Researcher: The target is a cupin domain-containing protein from a Deltaproteobacteria bacterium, possibly just one domain of it.

Target sequence: MVKYLVEQEVKGDVFPEPFARTIKHLASPQTLGTQKIWLGIDEIQPHNSSNGHAHGGQEEVFFFLSGQGQVKLNEEEIEVGPGYCVFCPMGSFHQVINPGETILRFVAVVSPPFTPEGFGSSHGKTRKG

The starting design is a 90-residue minibinder: SEEERQERIAELESQQAFLKDNIAGLEEEIESLDEEFREAEEEFRGREDSPEFQEKLRKYRKFRRFLKKWIRRTKRALRRVERELRELRQ

This is the structural model for those sequences.
Amino acid sequence: MVKYLVEQEVKGDVFPEPFARTIKHLASPQTLGTQKIWLGIDEIQPHNSSNGHAHGGQEEVFFFLSGQGQVKLNEEEIEVGPGYCVFCPMGSFHQVINPGETILRFVAVVSPPFTPEGFGSSHGKTRKG
Amino acid sequence: SEEERQERIAELESQQAFLKDNIAGLEEEIESLDEEFREAEEEFRGREDSPEFQEKLRKYRKFRRFLKKWIRRTKRALRRVERELRELRQ
């Protein structure tokens, strides 16, 4: 049986300002049953960002779909937009920033995948509330 | 209604915890950054004019300002949440 979902039908975790964004969990152990990969869609509201943090044990890749923004990776930064692919090594501080007036939309890939506990710890409390 | 008030309180308490965690994380990053820079200062004692050290200093100052900017933004959001909680709990 082919396992799939349709992104438009997925509710995401919603976060408060100044980190207002929606994170949709698409491929994960708890959704499609992946073992090594987490994949989701991140949509950062205008003038907001992901929460900045550093943690070891996972590497991340961002692939930008629409909007314009910045990725802070340790002391460095890069302007990003559609088609940019950014690698964040394990242990790096990273933060994705939307300084613009439209939603910054991108795919995030993380390995090893988040567990529900790990997602909560690295992203704070999620949408229960 | 009382139910709506309690739901809002729970939501704000969740936001408060999230914002506090983020501030703590950013402060820890500053502490780690400061410690790394102190090590660089010692390594380059007597060679502070070198291009290599000056670049490390520039990057350190810029990253530190970035982290402090986000700490300030997050603290402002936290104060708003805490003010609303006080009003709802009266």
């Amino acid at each position: 049986m082919v396992k799939y979902l349709v992104e438009q039908e997925v509710k995401g975790d919603v976060f408060p300002e100044p980190f207002a964004r929606t994170i949709k969990h698409l491929a994960s152990p708890q959704t499609l049953g992946t073992q090594k990969i987490w994949l989701g869609i991140d949509e950062i509201q205008p003038h907001n960002s992901s929460n900045g943090h550093a943690h070891g044990g996972q590497e991340e890749v961002f692939f930008f779909l629409s909007g314009q923004g910045q990725v802070k990776l340790n002391e460095e930064e890069i302007e990003v937009g559609p088609g940019y692919c950014v690698f964040c090594p394990m242990g790096s501080f990273h933060q994705v920033i939307n300084p613009g007036e439209t939603i910054l939309r991108f795919v995030a890939v993380v390995s090893p995948p988040f567990t529900p506990e790990g997602f909560g710890s690295s992203h704070g409390k999620t949408r229960k509330g | 209604s009382e139910e709506e008030r309690q739901e809002r309180i729970a939501e704000l308490e969740s936001q408060q915890a999230f914002l506090k965690d983020n501030i703590a994380g950013l402060e820890e990053e500053i502490e780690s950054l400061d410690e790394e820079f102190r090590e660089a200062e010692e390594e380059f004692r007597g060679r502070e004019d070198s291009p290599e050290f000056q670049e490390k200093l520039r990057k350190y100052r810029k990253f530190r300002r970035f982290l402090k900017k986000w700490i300030r933004r997050t603290k402002r959001a936290l104060r708003r949440v805490e003010r609303e909680l006080r009003e709802l709990r009266q």

Where does it sit?

Modeller: Its two helices lie across target strands and loops, beside a short helical stretch near the target's C-terminus. All structures and outcomes here are computed from modelled interfaces, not measured.

Researcher: Each step makes swaps in the binder and is compared with the best design so far, the template. What does Phe18Glu/Arg73Pro/Ala77Ile do?

Modeller: It ranks far worse, with no reliable placement on the target. Phe18 had rested against the target's Phe15, Pro16 and Phe19, and Arg73 had hydrogen-bonded to the backbone of target His47. A charge beside that greasy patch and a proline within helix 2 are both plausible causes.

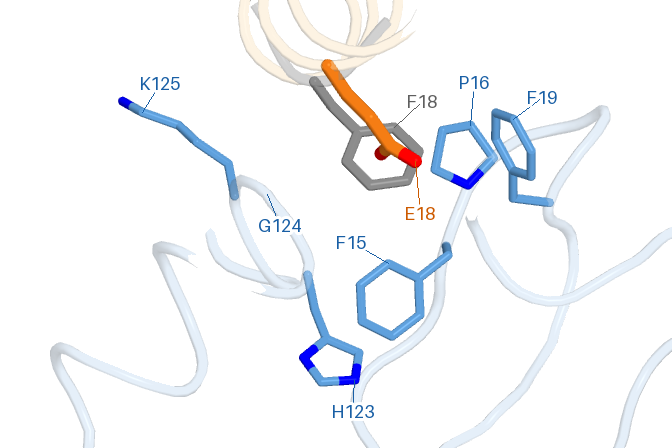
Phe18Glu, laid onto the earlier pose, near target Phe15, Pro16 and Phe19, with the old side chain gray, the new one orange and target residues blue. Each close-up shows one of several predicted models, with close polar atoms joined by dashes; the text follows the consensus of the predictions, so the two can differ.

Researcher: And Phe18Asp/Phe63Tyr/Phe66Trp/Leu67Arg?

Modeller: This is a far poorer predicted binder, again without a trustworthy pose. The original residues at 63, 66 and 67 all touch the target's Phe93, so added bulk and charge may spoil that hydrophobic cluster.

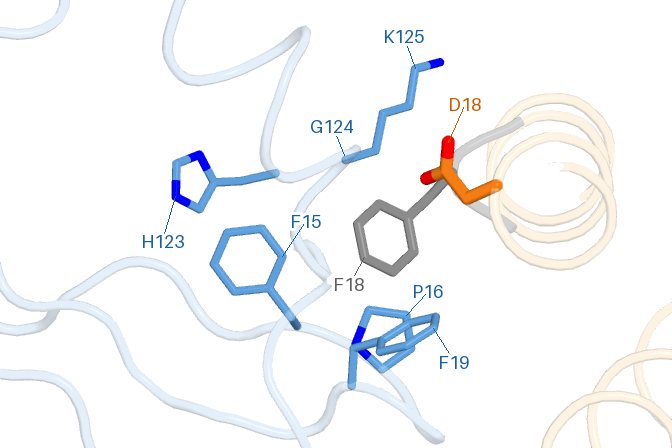
Phe18Asp with target Phe15, Pro16, Phe19 and His123.

Researcher: What about Glu28Asp alone?

Modeller: The calculation favors it, and it becomes the template. Glu28, on helix 1, has no lasting target contact, and the shorter aspartate only grazes target Thr126, which hardly explains the gain.

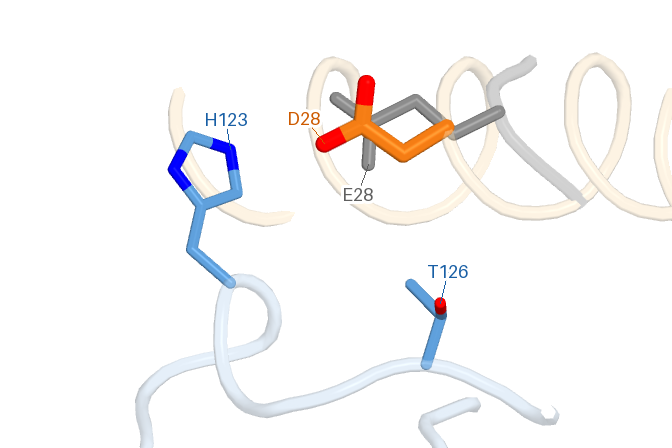
Glu28Asp with target His123 and Thr126.

Researcher: How does Asp21Gln/Phe44Tyr/Phe63Arg/Thr74Ala fare?

Modeller: It is expected to reduce affinity greatly. Phe63 lies against the target's Lys72, Asn74, Glu75 and Phe93; arginine keeps only Phe93, which the binder's Leu26 and Phe66 now lose. I suspect that disruption outweighs Gln21's new hydrogen bond to the backbone of target Ser121.

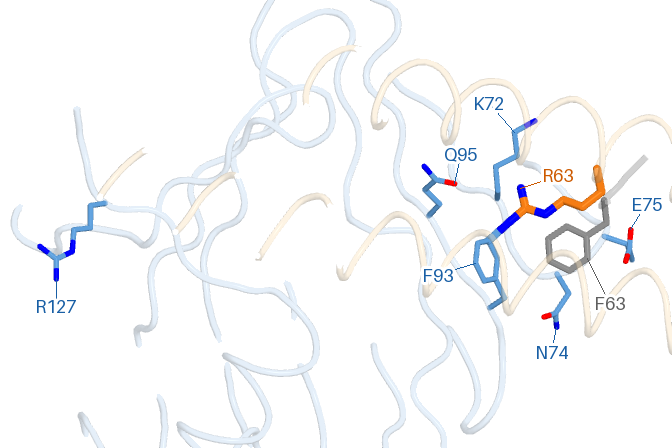
Phe63Arg with target Lys72, Asn74, Glu75 and Phe93.

Researcher: What happens with Gln15Ile/Leu26Met/Phe66Leu/Trp70Phe?

Modeller: It ranks worse, and the binder shifts. On the target, Leu66 keeps Ile97 but loses Lys72, Phe93 and Gln95, while Phe70 loses Phe19 and Gln95. Met26 trades target Phe93 for Gly52. New hydrogen bonds from helix 1 apparently cannot repay the lost packing.

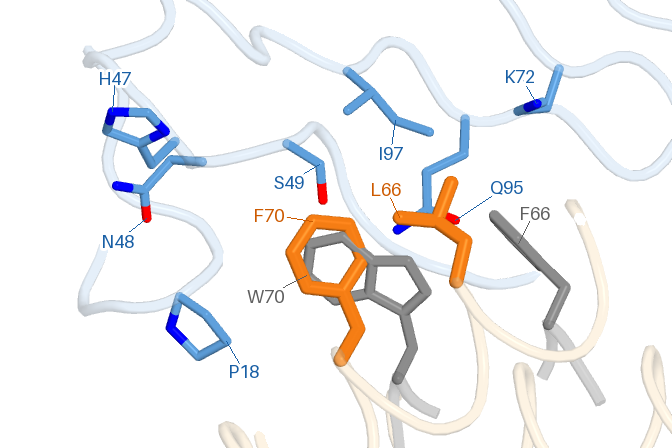
Trp70Phe and Phe66Leu with target Pro18, Ser49, Lys72, Gln95 and Ile97.

Researcher: And Asp21Gln by itself?

Modeller: Predicted binding is about the same, so the template stays. Aspartate only brushes target Ser121, whereas glutamine hydrogen-bonds to it. An exposed bond may gain little because water is an equally good partner. This also points to the other swaps in the earlier step containing Gln21.

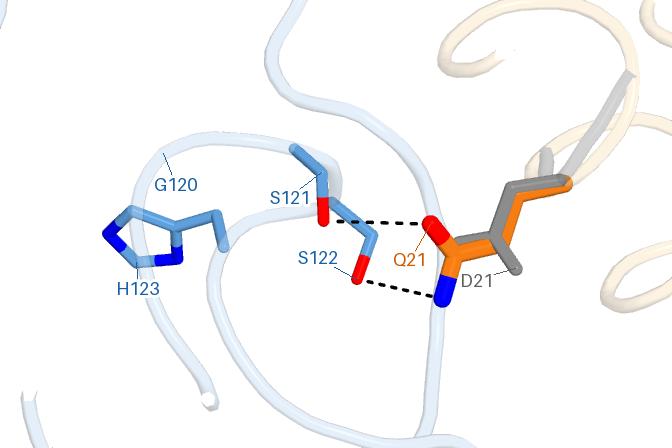
Asp21Gln with target Ser121, Ser122 and His123.

Researcher: What of Gln15Asp/Asn22Ala/Asp28Glu?

Modeller: It is predicted to strengthen binding and becomes the template, with Glu28 restored. Asp15 keeps glutamine's contact with target Pro16 and adds a salt bridge to target Arg127, as does the binder's Glu11. Ala22 gives up a hydrogen bond to target Asn51 but still meets Phe19. Charge pairing is a likely contributor, though it is not isolated.

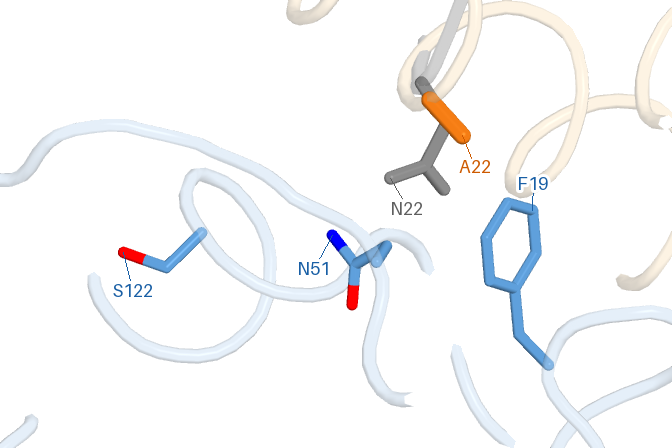
Asn22Ala with target Phe19 and Asn51.

Researcher: How about Lys62Arg/Phe66Asn/Ala77Met?

Modeller: The ranking barely moves, and nothing carries forward. Arg62 preserves the salt bridge to target Glu77 and adds packing, while Met77 reaches target Glu17. Asn66 loses the target's Phe93 and Ile97 but hydrogen-bonds to its Gln95. Gains and losses may cancel.

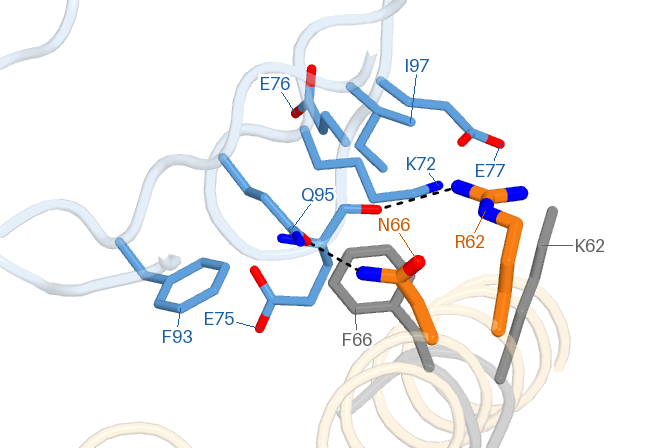
Phe66Asn and Lys62Arg with target Lys72, Glu77, Phe93 and Gln95.

Researcher: What does Gly25Pro do?

Modeller: It leaves expected affinity essentially unchanged and is not kept. Proline's ring meets target His53, where glycine made no steady contact, but Ala22 loses target Phe19. Proline can also strain a helix, perhaps offsetting the added contact.

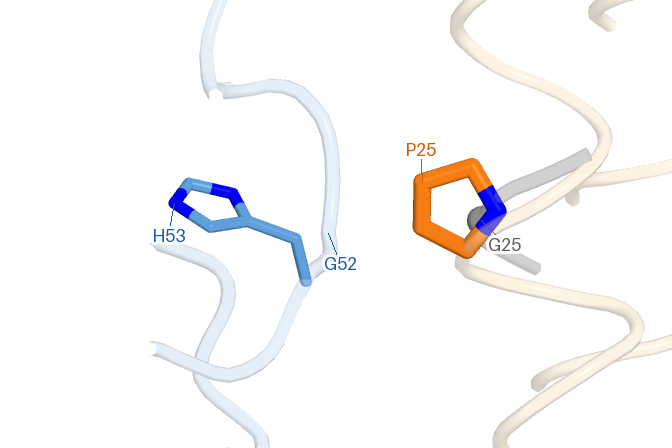
Gly25Pro with target Gly52 and His53.

Researcher: And Asp15Gln/Phe18Met/Glu28Asp/Phe63Tyr?

Modeller: The calculation strongly disfavors it, and the pose moves. Both Glu11 and position 15 lose their salt bridges to target Arg127. Met18 covers less than phenylalanine did, and Tyr63 hydrogen-bonds to the backbone of target Asn74 but leaves Lys72 and Phe93. Weakening both ends of the interface probably adds up.

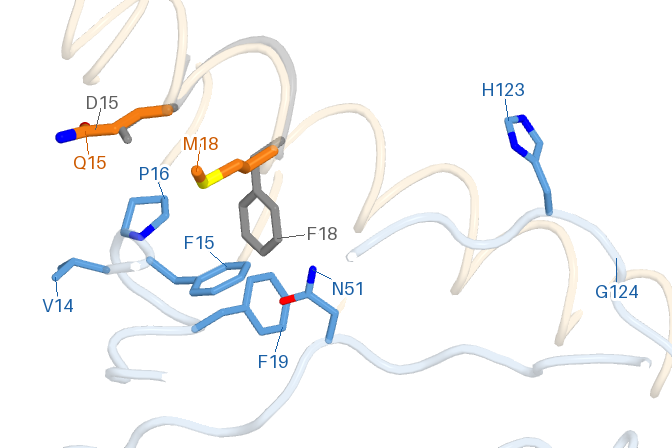
Phe18Met and Asp15Gln with target Phe15, Pro16, Phe19 and His123.

Researcher: What about Ala22Ser?

Modeller: It ranks level with the template, which stays. Both small side chains rest on target Phe19, so the hydroxyl seems to add nothing.

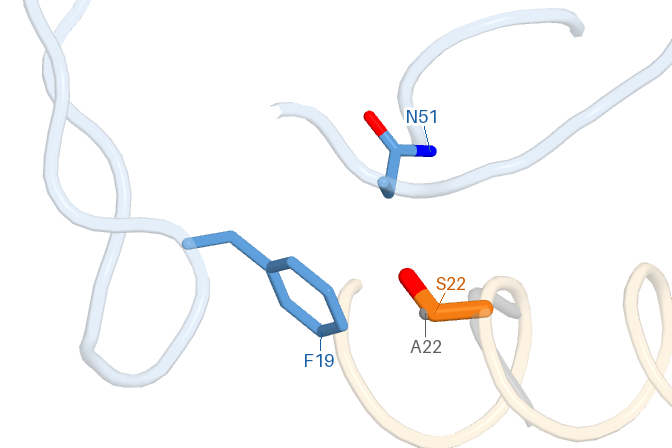
Ala22Ser with target Phe19 and Asn51.

Researcher: How does Leu26Met/Glu36Lys/Phe63Tyr compare?

Modeller: It is a poorer predicted binder. Met26 loses the target's Gly52 and Phe93, Tyr63 again loses its Lys72 and Phe93, and Lys36 stays clear of the target. The binder's Phe66 also lets go of Phe93, suggesting these side chains hold that ring cooperatively.

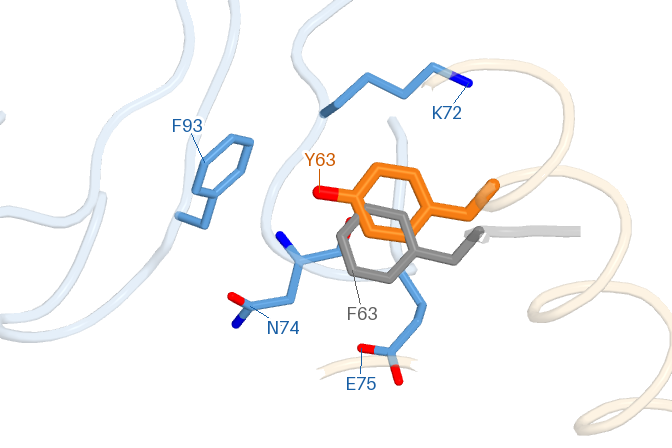
Phe63Tyr with target Lys72, Asn74, Glu75 and Phe93.

Researcher: And Glu36Ser/Phe63Lys/Trp70Asp?

Modeller: This is predicted to weaken binding severely. Trp70 spans the target's Pro18, Phe19, Ser49 and Gln95, whereas aspartate scarcely reaches Gln95. Neither Lys63 nor Ser36 makes a stable contact. Charged side chains seem poor substitutes for these broad aromatic faces.

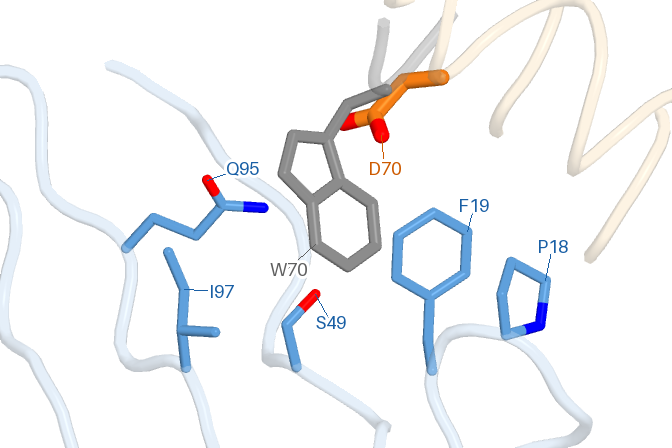
Trp70Asp with target Pro18, Phe19, Ser49 and Gln95.

Researcher: What does Phe66Ile do alone?

Modeller: It ranks worse. Phenylalanine sits among the target's Lys72, Phe93, Gln95 and Ile97; isoleucine merely skims Lys72 and Gln95. Being hydrophobic is not enough here. The shorter, branched side chain probably lacks the ring's reach and, unlike Asn66, offers no hydrogen bond in return.

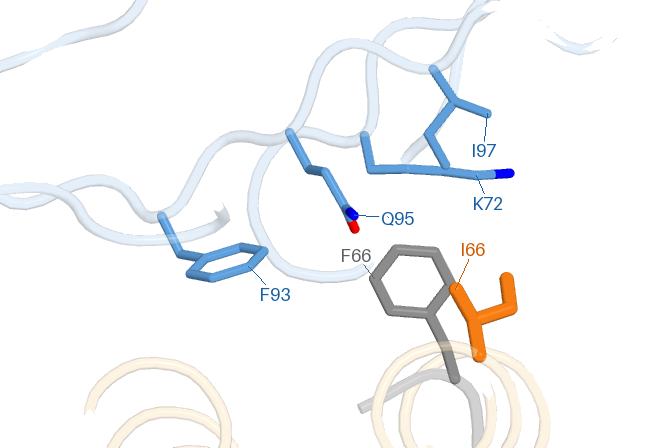
Phe66Ile with target Lys72, Phe93, Gln95 and Ile97.

Researcher: What about Phe18Ala/Ile23Leu/Gly25Pro/Thr74Gly?

Modeller: It is expected to enhance affinity and becomes the template. Ala18 retains only target Pro16, Gly74 loosens from target Phe19, and Leu23 is off the interface. Meanwhile Pro25 meets target His53, and the binder's Asp21 and Trp70 gain target Gly124 and Asn48, respectively. Less bulk may let the helices settle differently. Pro25 alone was neutral, and no single swap can take the credit, but Phe18 is evidently dispensable here.

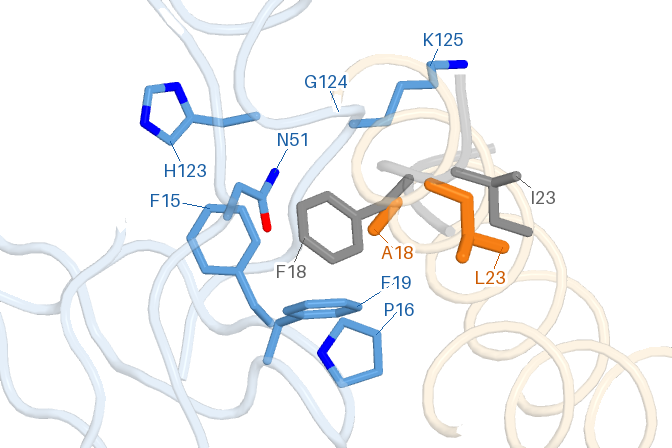
Phe18Ala and Ile23Leu with target Phe15, Pro16, Phe19 and Gly124.

Researcher: And Phe63Ser/Phe66Leu/Trp70Ser/Ala77Trp?

Modeller: It ranks much worse. The aromatic row along helix 2 is replaced by side chains that hardly reach the target. Trp77 adds packing on the target's Glu17 and Pro18, but contact at the edge seemingly cannot replace the centre.

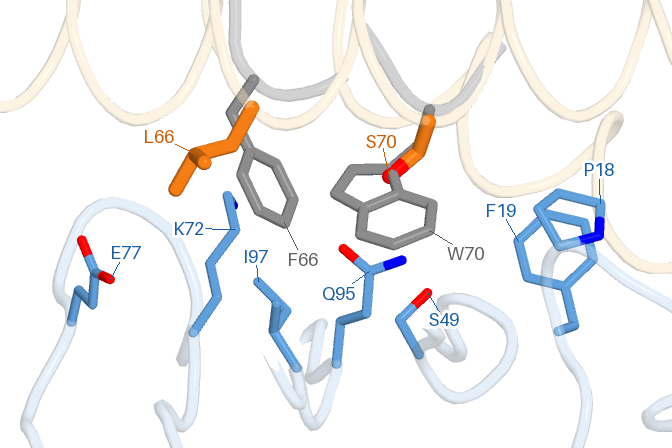
Trp70Ser and Phe66Leu with target Pro18, Phe19, Gln95 and Ile97.

Researcher: How does Pro25Lys/Lys59Ile/Phe66Tyr/Leu67Phe do?

Modeller: A large drop in affinity is predicted. Lys25 leaves target His53 for Ser121 and Ser122, while Ile59 still touches target Glu75 but lacks a complementary charge. Tyr66 hydrogen-bonds to target Gln95 and loses Phe93 and Ile97. Phe67 stays on Phe93, but the binder's Leu26 and Phe63 come away, perhaps crowded out.

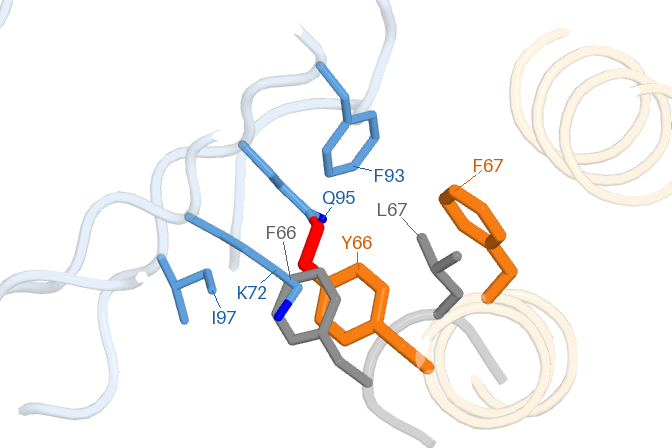
Phe66Tyr and Leu67Phe with target Lys72, Phe93, Gln95 and Ile97.

Researcher: What about Leu19Val/Leu26Ile/Lys59Ala?

Modeller: It is disfavored by the calculation. Val19 loses target Phe19, and Ile26 loses target Gly52 and Phe93, suggesting that leucine's shape fits better. Ala59 barely reaches target Glu75, which now has the binder's like-charged Glu36 nearby.

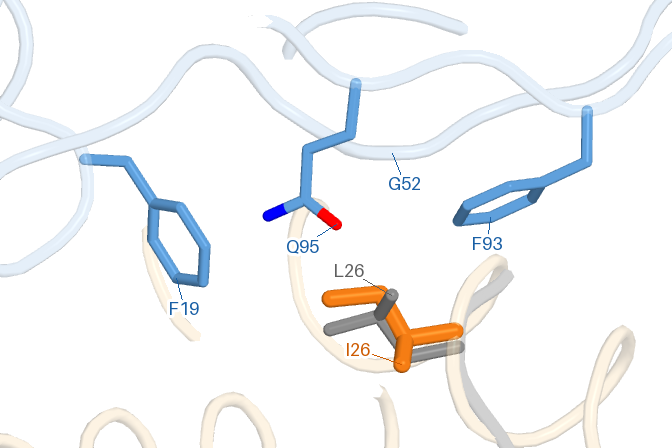
Leu26Ile with target Phe19, Gly52 and Phe93.

Researcher: Which design is best overall?

Modeller: The one carrying Gln15Asp/Phe18Ala/Asn22Ala/Ile23Leu/Gly25Pro/Thr74Gly. It is a far better predicted binder than the start, with a confidently modelled interface.

Final sequence: SEEERQERIAELESDQAALKDALAPLEEEIESLDEEFREAEEEFRGREDSPEFQEKLRKYRKFRRFLKKWIRRGKRALRRVERELRELRQ

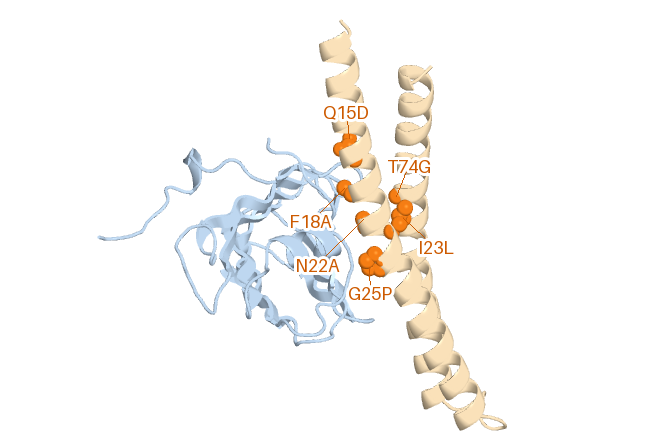
The final complex, with the target pale blue, the binder pale orange and side chains that differ from the start as orange spheres.

Researcher: So what does this target want from a binder?

Modeller: The predictions favor an aromatic row on helix 2: Phe63 and Phe66 around target Phe93, and Trp70 across the target's Pro18, Phe19 and Gln95. Leucines at 19, 26 and 67 complete the packing on target Phe19 and Phe93. At the rim, they favor acids at 11 and 15 facing target Arg127, and retain Lys59 by target Glu75 and Arg73 by target His47. Small residues suit 18, 22 and 74, and proline is tolerated at 25.

They discourage charged or small replacements at 63 and 70, isoleucine at 66, and trading packing on target Phe93 for hydrogen bonds, which at best breaks even. Most of these preferences come from combined swaps, so they are firmer for the cluster than for any one position.